# Tuning an antibody against 4-carboxymuconolactone decarboxylase

The starting design is an antibody Fv modelled against 4-carboxymuconolactone decarboxylase from Pseudomonadota. All structures and effects on binding here come from computer prediction, not laboratory testing.

Target: MQDEQYQQGLSTRREVMGDAFVDRALAGTTPFTQPIQDHISRNAWGDVWQREGLDRKTRSLVTVAMLTALGKQHELKGHLRGALNNGATVQELQEVLLHAAVYCGIPASVDAFRTAAEVIDGA

Starting design: VH: QVQLQESGPGLVKPSETLSLTCTVSGGPLISDGDYLTWIRQSPGKGLEWIGHIDDDLFIFYNPSLKSRLTISIDTSKTQFSLKLSSVTAADTAIYYCVRVEKKKKRRIWGQGTMVTVSS VL: DIQMTQSPSSLSASVGDRVTITCQASQDVYNKLNWYQQKPGKAPKLLIYDATSLQTGVPSRFSGSGSGTDFTFTISSLQPEDIATYFCQHKLVNSSAFGGGTKVEIK

In silico complex, binder last:
Amino acid sequence: MQDEQYQQGLSTRREVMGDAFVDRALAGTTPFTQPIQDHISRNAWGDVWQREGLDRKTRSLVTVAMLTALGKQHELKGHLRGALNNGATVQELQEVLLHAAVYCGIPASVDAFRTAAEVIDGA
Amino acid sequence: QVQLQESGPGLVKPSETLSLTCTVSGGPLISDGDYLTWIRQSPGKGLEWIGHIDDDLFIFYNPSLKSRLTISIDTSKTQFSLKLSSVTAADTAIYYCVRVEKKKKRRIWGQGTMVTVSS
Amino acid sequence: DIQMTQSPSSLSASVGDRVTITCQASQDVYNKLNWYQQKPGKAPKLLIYDATSLQTGVPSRFSGSGSGTDFTFTISSLQPEDIATYFCQHKLVNSSAFGGGTKVEIK
Repeated sequence: MQDEQYQQGLSTRREVMGDAFVDRALAGTTPFTQPIQDHISRNAWGDVWQREGLDRKTRSLVTVAMLTALGKQHELKGHLRGALNNGATVQELQEVLLHAAVYCGIPASVDAFRTAAEVIDGA
Repeated sequence: QVQLQESGPGLVKPSETLSLTCTVSGGPLISDGDYLTWIRQSPGKGLEWIGHIDDDLFIFYNPSLKSRLTISIDTSKTQFSLKLSSVTAADTAIYYCVRVEKKKKRRIWGQGTMVTVSS
Repeated sequence: DIQMTQSPSSLSASVGDRVTITCQASQDVYNKLNWYQQKPGKAPKLLIYDATSLQTGVPSRFSGSGSGTDFTFTISSLQPEDIATYFCQHKLVNSSAFGGGTKVEIK
């Protein structure tokens, strides 16, 4: 369970969030934060994200909506990029944030729009 | 002050891997709000965006190249790299690395390096 | 993918003429569109960013307009030094494409 589930989870995390991003997260881990990083790779990415009932794009869009509702802007920024990497369009993200305004509140949606505006600007 | 220089072989055989490195000098590899990007220019396709790395090190690829493409960084060497596998004559182009400084609203281009795919 | 259609592919005009170049995106790119000038043997030079904003040091005869899918670049009074190829680029974070370019010549 530990090695295979963790390894598969880390592989999926890298595919969605990007290798450089994951390398920085792992390199920045301390003995105090190690357990949460292990939990993320094993139990989010190695378990729930392995299920076939929703494709990865849909899982990313749902994750964006939940993080918007929670007001977790740092985590939201990463998952906005992950959603785009998984084939979401900028318009689909706009629609998800707008939908969240109705069900999760306008202030949370406006804050998420500010974060997204920084993310959608390209090179 | 900040300067970019592309390096790599000018000639690559078909089906092999094109490998280029961009070295950043006169400053850090990437600063807050900066992007590092690869762009190529060919007679057949004109200018084409290849991919980029943002200031949180997230990488985006041109979907048409993504299956053959790897972009990476080496912060210890202040380098930013491109690998494109299974090349054909259609990959013959001038390759530019570009630093996009979004806060300063400017772009710093490398000199460009010609890569020819030929037997 | 979001394609850019630029027209015309070339034009010839006299010094002092107004020159207009258009780009159409296949999907909404908001205001995320740049205009570049490229002279032979040189890297492209950014003239207009975010559809309408003039880059520092670029003469005011250059301008851009439009949003969404339809964009226009204008040289209000063509000068001899404006001989170049011009092109647009949309730049969303996970999608970018350039127009095919417009070669501008002086008669």

Numbering runs sequentially along each chain. Heavy-chain CDR-H2 lies against target helices bearing M17, R24 and R81. Light-chain CDR-L1 and CDR-L3 reach target L84, V90 and Q94, and both chains surround the target's tail, D121 to A123. Each trial modifies the parent, meaning the best design so far.

## Trial 1: Light-chain Y30->M and Q89->W

Y30 rests against target V90 and hydrogen-bonds to Q94, while Q89 bonds to the backbone of target A123. The predicted consequence of replacing both is weakened binding, so the parent stays.

M30 touches target V90 and Q91 but loses Q94, and W89 only grazes A123. Either lost hydrogen bond could be responsible.

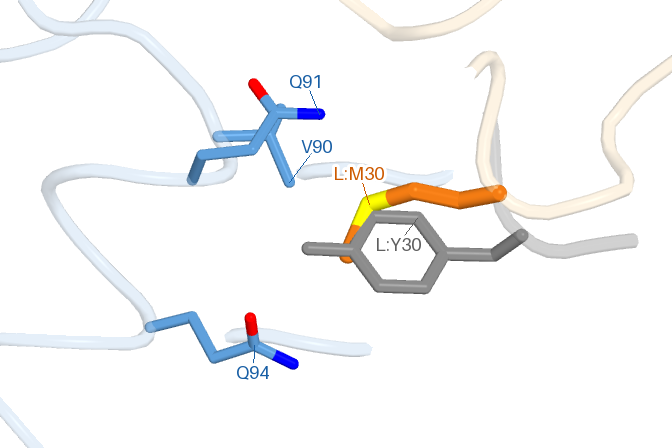
Light-chain Y30->M near target V90, Q91 and Q94, with the old side chain gray, the new one orange and target residues blue. Only one of the repeated predictions is pictured each time, with dashes for its possible hydrogen bonds; the discussion ignores those that don't recur across predictions.

## Trial 2: Heavy-chain I59->V

I59, in CDR-H2, has no consistent contact with the target. Versus the parent, the variant is predicted to bind about equally well, and it is not kept.

V59 just brushes target N85. Trimming a carbon from such a peripheral side chain probably matters little.

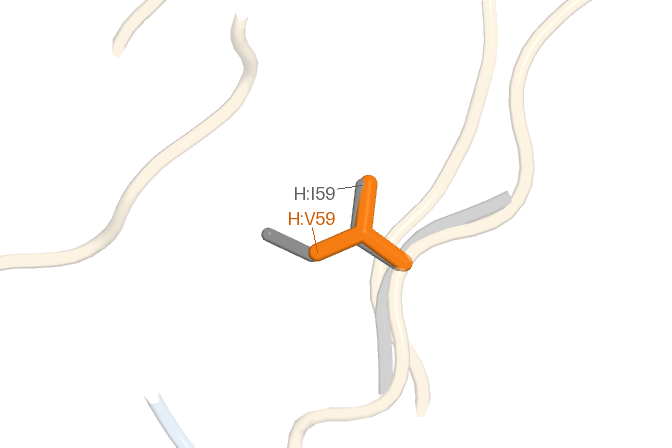
Heavy-chain I59->V, with no target residue close enough to be drawn.

## Trial 3: Heavy-chain Y35->L and light-chain L92->F

Y35, in CDR-H1, bonds to the backbone of target D121 and lies against G122 and A123. L92 touches target V90. The variant ranks about level with the parent for predicted binding, so neither change is kept.

L35 retains the nonpolar contacts without the hydrogen bond, and F92 still meets V90. Both positions seem to tolerate another hydrophobic shape.

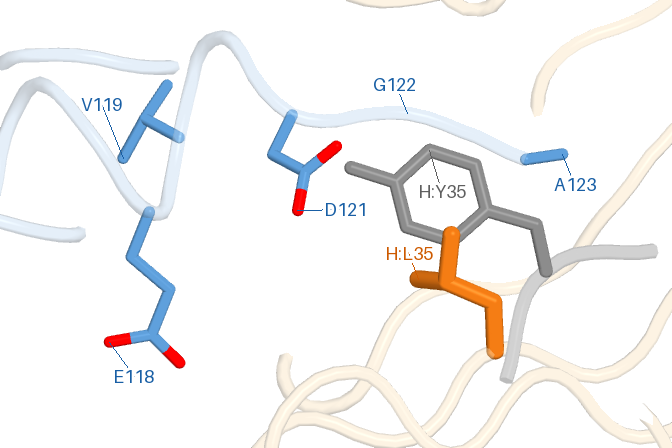
Heavy-chain Y35->L beside target D121, G122 and A123.

## Trial 4: Heavy-chain L57->M

L57, in CDR-H2, leans on target A20 and R24. The variant's predicted affinity rises above the parent's, and it becomes the new parent.

M57 keeps both contacts and adds a backbone-to-backbone hydrogen bond with target F21. Unbranched, flexible methionine may let the loop settle against this helix.

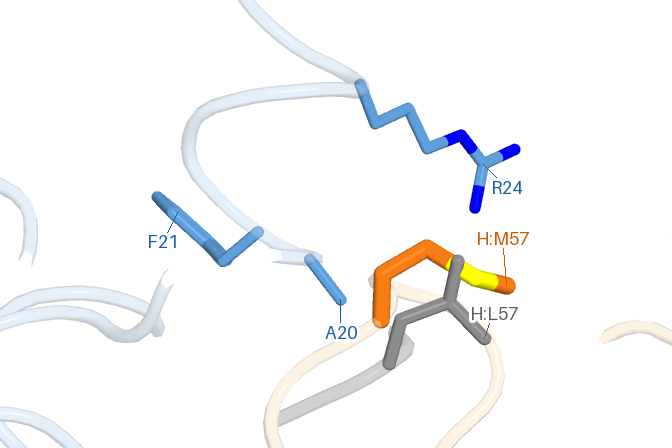
Heavy-chain L57->M beside target A20, F21 and R24.

## Trial 5: Heavy-chain F58->H and V100->K

F58 sits among target M17, F21, R81, G82 and N85, while V100, in CDR-H3, touches target A123. The modelled effect on binding is detrimental, and both changes are dropped.

H58 bonds to the M17 backbone but loses G82 and N85. K100 forms a salt bridge with target D121, while heavy-chain K102 loses its bond to that residue's backbone. The new polar contacts may not repay the cost of burying polar groups where hydrophobic ones sat.

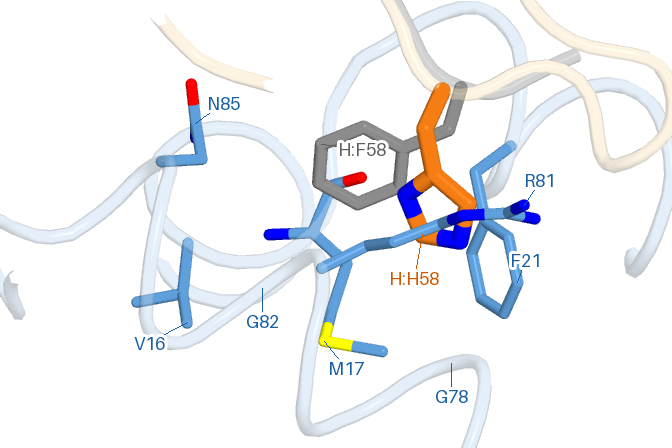
Heavy-chain F58->H among target M17, F21, G78, R81, G82 and N85.

## Trial 6: Heavy-chain Y35->F and light-chain D50->A

Y35 bonds to the backbone of target D121, and D50, in CDR-L2, sits near that residue's like charge. Predicted engagement of the target is essentially unchanged, so the parent stands.

F35 touches target G122 and A123, while A50 makes no lasting contact. As in trial 3, the tyrosine hydroxyl looks dispensable, and removing the charge repulsion brings no evident gain in this pairing.

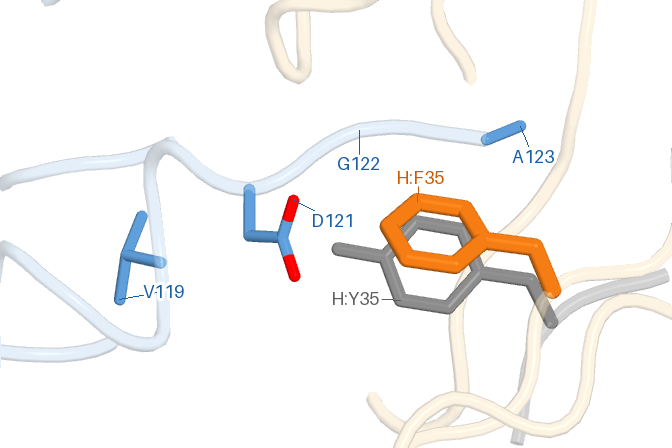
Heavy-chain Y35->F beside target D121, G122 and A123.

## Trial 7: Light-chain V93->Y and N94->I

In CDR-L3, V93 contacts target V119 and I120, sharing a backbone hydrogen bond with the latter, and N94 touches target L84. The computed consequence is preserved binding, and neither change is adopted.

Y93 keeps those contacts and reaches R81, L84 and G122, while I94 stays on L84. Heavy-chain F60, however, loses both R81 and L84, so the gains may simply replace existing contacts.

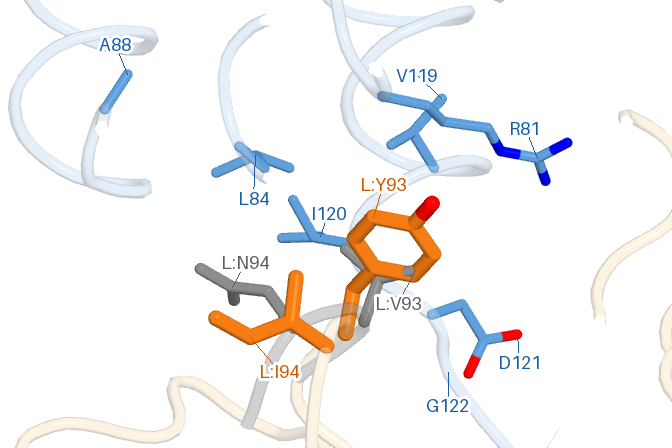
Light-chain V93->Y and N94->I near target R81, L84, V119, I120 and G122.

## Trial 8: Light-chain Y30->N

Y30, in CDR-L1, covers target V90 and bonds to Q94. Versus the parent, the variant is predicted to be a far weaker binder, and it is discarded.

N30 holds neither contact. Asparagine can form hydrogen bonds, but it probably lacks the reach and broad nonpolar face needed here. This single change isolates the tyrosine's importance.

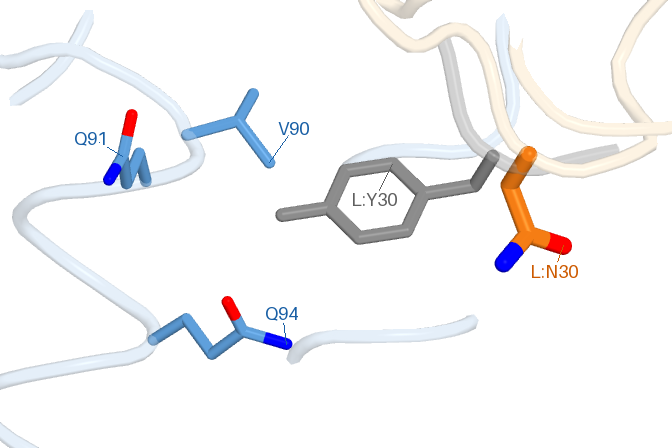
Light-chain Y30->N near target V90, Q91 and Q94.

## Trial 9: Heavy-chain D54->W

D54, in CDR-H2, forms a salt bridge with target R81. The variant ranks far below the parent for predicted binding and is set aside.

W54 lies against R81 and G122, while heavy-chain F60 loses R81 and heavy-chain D56 loses its bridge to target K77. The bulky ring probably disturbs its neighbors as well as removing a complementary charge.

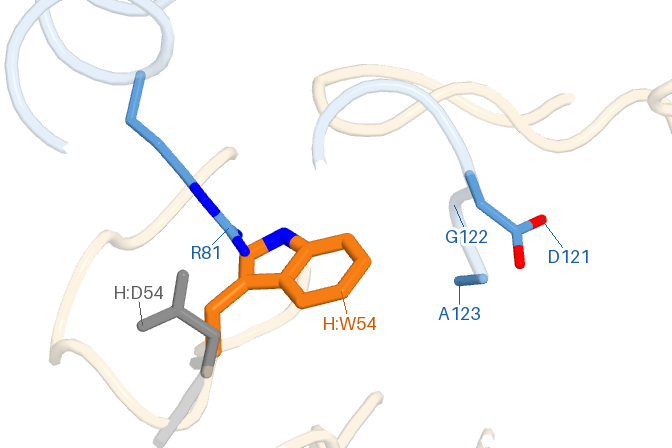
Heavy-chain D54->W near target R81 and G122.

## Trial 10: Light-chain D50->G and Q89->I

D50 lies near the negative charge of target D121, and Q89 bonds to the A123 backbone. Predicted affinity sinks below the parent's, so both changes are dropped.

Neither new residue holds a contact, and light-chain Y30 loses target Q94. Both trials replacing Q89 fare worse, suggesting its amide is useful, though neither isolates it. Glycine could also loosen CDR-L2.

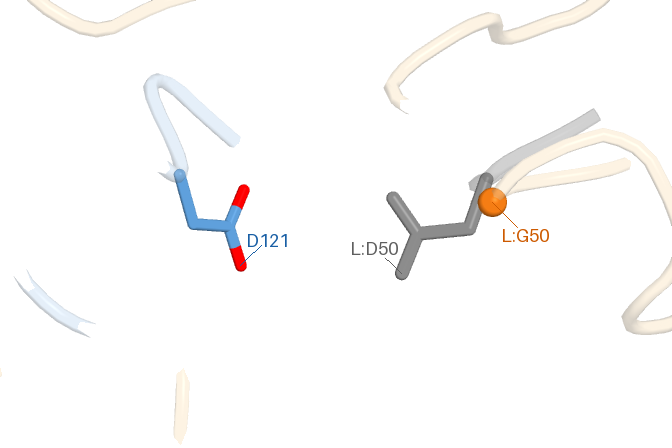
Light-chain D50->G near target D121.

## Trial 11: Heavy-chain R107->K and light-chain L33->V

R107, in CDR-H3, only skims target G122 and A123, and L33, in CDR-L1, has no regular target contact. The predicted effect on binding is favorable, and both changes enter the parent.

K107 hydrogen-bonds to the A123 backbone, where lysine's slimmer tip may fit better than arginine's. V33 still makes no contact, but an indirect contribution cannot be excluded.

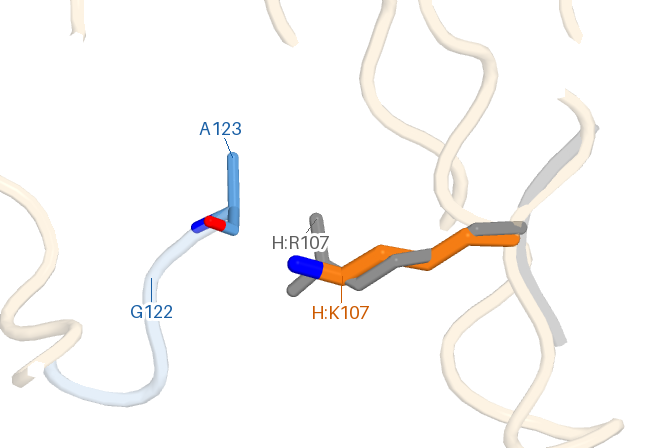
Heavy-chain R107->K beside target G122 and A123.

## Trial 12: Heavy-chain D56->S and light-chain Y30->D

D56 touches target F21 and forms salt bridges with K77 and R81. Y30 holds target V90 and Q94. Modelled engagement wanes sharply, and the parent is retained.

S56 hydrogen-bonds to R81 but cannot form salt bridges, and D30 loses touch with the target. Given trial 8, losing the tyrosine could explain the drop alone, leaving the cost of serine uncertain.

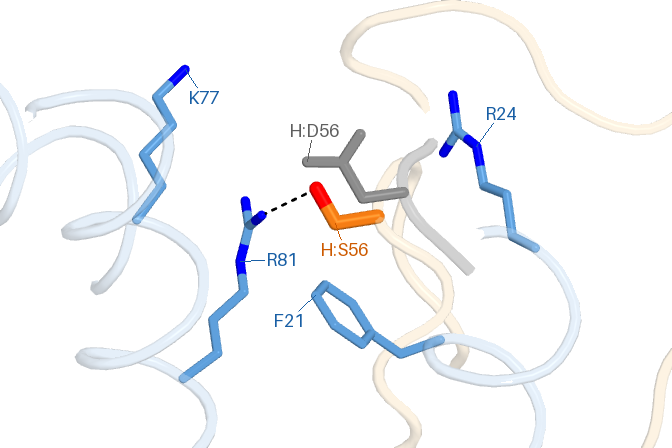
Heavy-chain D56->S near target F21, R24, K77 and R81.

## Trial 13: Heavy-chain G33->S and light-chain K32->L

G33, in CDR-H1, has no stable contact, while K32, in CDR-L1, forms a salt bridge with target D121. The predicted consequence is strengthened binding, and both changes are carried forward.

S33 grazes target E118, L32 nestles against I120 and D121, and light-chain N34 gains a bond to the A123 backbone. With light-chain K91 still pairing with D121, hydrophobic contact may be worth more than another salt bridge, although the two changes cannot be separated.

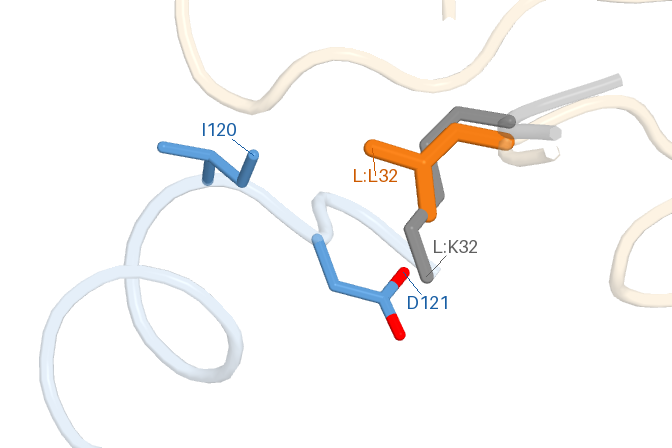
Light-chain K32->L beside target I120 and D121.

## Trial 14: Light-chain K91->H and V93->T

K91 forms a salt bridge with target D121 and a backbone bond with G122. V93 contacts target V119, I120 and G122. The variant is predicted to bind more weakly than the parent and is not kept.

H91 hydrogen-bonds to D121 and the A123 backbone, and T93 bonds to the V119 backbone. These additions may not offset losing the salt bridge or placing a hydroxyl on a nonpolar patch.

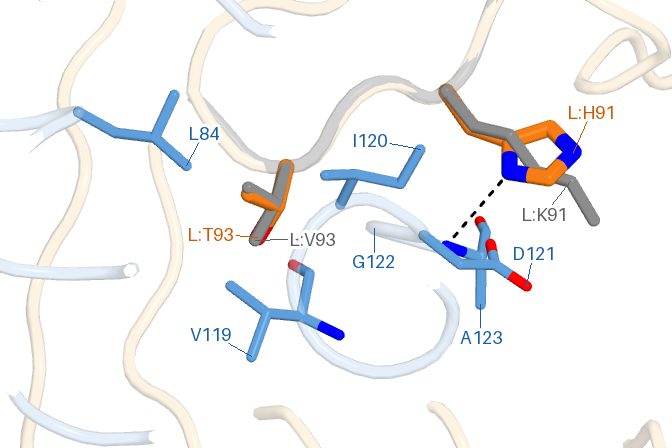
Light-chain K91->H and V93->T near target V119 through A123.

## Trial 15: Light-chain N94->W

N94 rests against target L84. The variant ranks far lower than the parent for predicted binding, so asparagine stays.

W94 reaches both L84 and V90, but light-chain Y30 loses its hold on target Q94. Since isoleucine is tolerated here in trial 7, the likely problem is bulk that crowds the tyrosine's site.

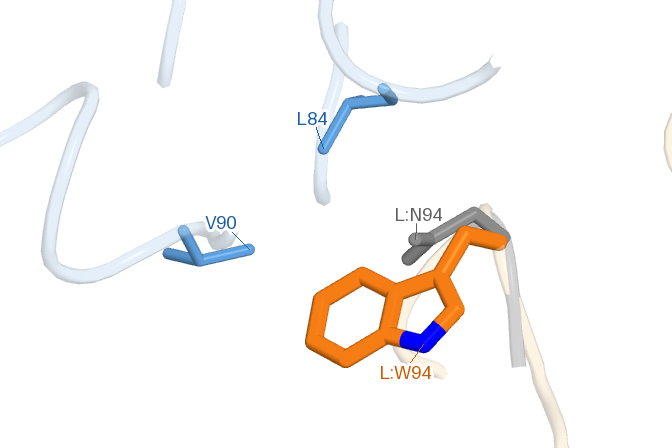
Light-chain N94->W beside target L84 and V90.

## Trial 16: Heavy-chain F60->E and light-chain N94->S

F60, in CDR-H2, lies across target R81 and L84, and N94 also touches L84. Predicted affinity falls far below the parent's, and both changes are rejected.

E60 makes no lasting contact, even with positively charged R81, and S94 scarcely reaches L84. Light-chain Y30 also loses its bond to target Q94. Uncovering the hydrophobic L84 from both sides is a plausible cause.

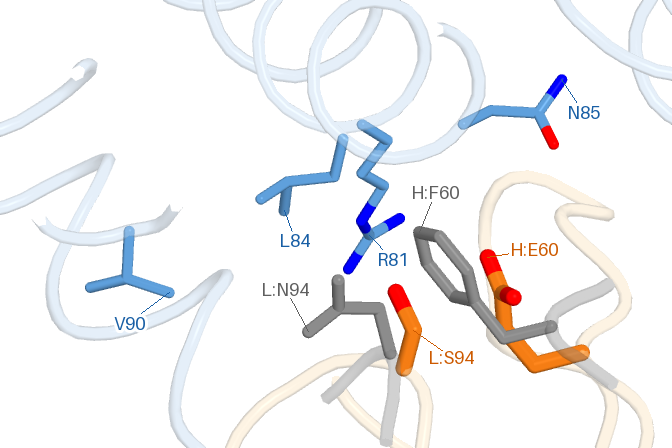
Heavy-chain F60->E and light-chain N94->S near target R81 and L84.

## The final design and what the target wants

The best design comes from trial 13. It carries heavy-chain G33->S, L57->M and R107->K with light-chain K32->L and L33->V. Its interface is modelled with confidence, and its predicted binding is far better than the starting design's.

Final design: VH: QVQLQESGPGLVKPSETLSLTCTVSGGPLISDSDYLTWIRQSPGKGLEWIGHIDDDMFIFYNPSLKSRLTISIDTSKTQFSLKLSSVTAADTAIYYCVRVEKKKKRKIWGQGTMVTVSS VL: DIQMTQSPSSLSASVGDRVTITCQASQDVYNLVNWYQQKPGKAPKLLIYDATSLQTGVPSRFSGSGSGTDFTFTISSLQPEDIATYFCQHKLVNSSAFGGGTKVEIK

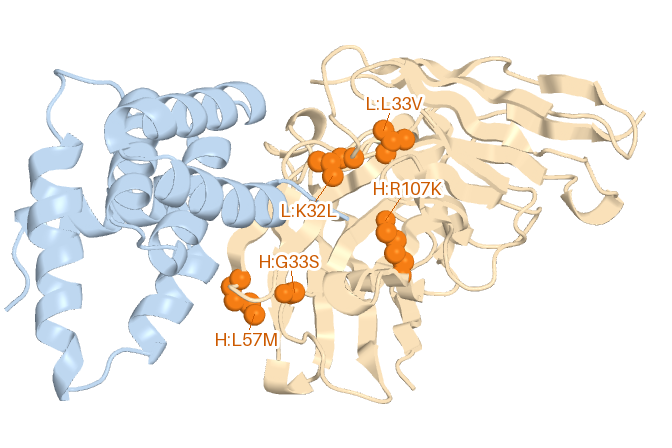
The final complex, with the target pale blue, the binder pale orange and side chains that differ from the start as orange spheres.

The predictions favor tyrosine at light-chain 30, spanning target V90 and Q94, and aspartate at heavy-chain 54, facing R81. Methionine is preferred to leucine at heavy-chain 57, against target A20 to R24.

Paired changes give less certain support for aspartate at heavy-chain 56, phenylalanines at heavy-chain 58 and 60, and a medium-sized residue at light-chain 94 beside target L84. Around the target's tail, they favor lysines at light-chain 91 and heavy-chain 107, glutamine at light-chain 89, and hydrophobic side chains at light-chain 32 and 93. Heavy-chain 35 and 59 tolerate the hydrophobic substitutes tried.

The models argue against short polar residues at light-chain 30, tryptophan at heavy-chain 54 or light-chain 94, and polar replacements for the CDR-H2 phenylalanines. On this target, an added contact is worth little if it displaces one that already fits.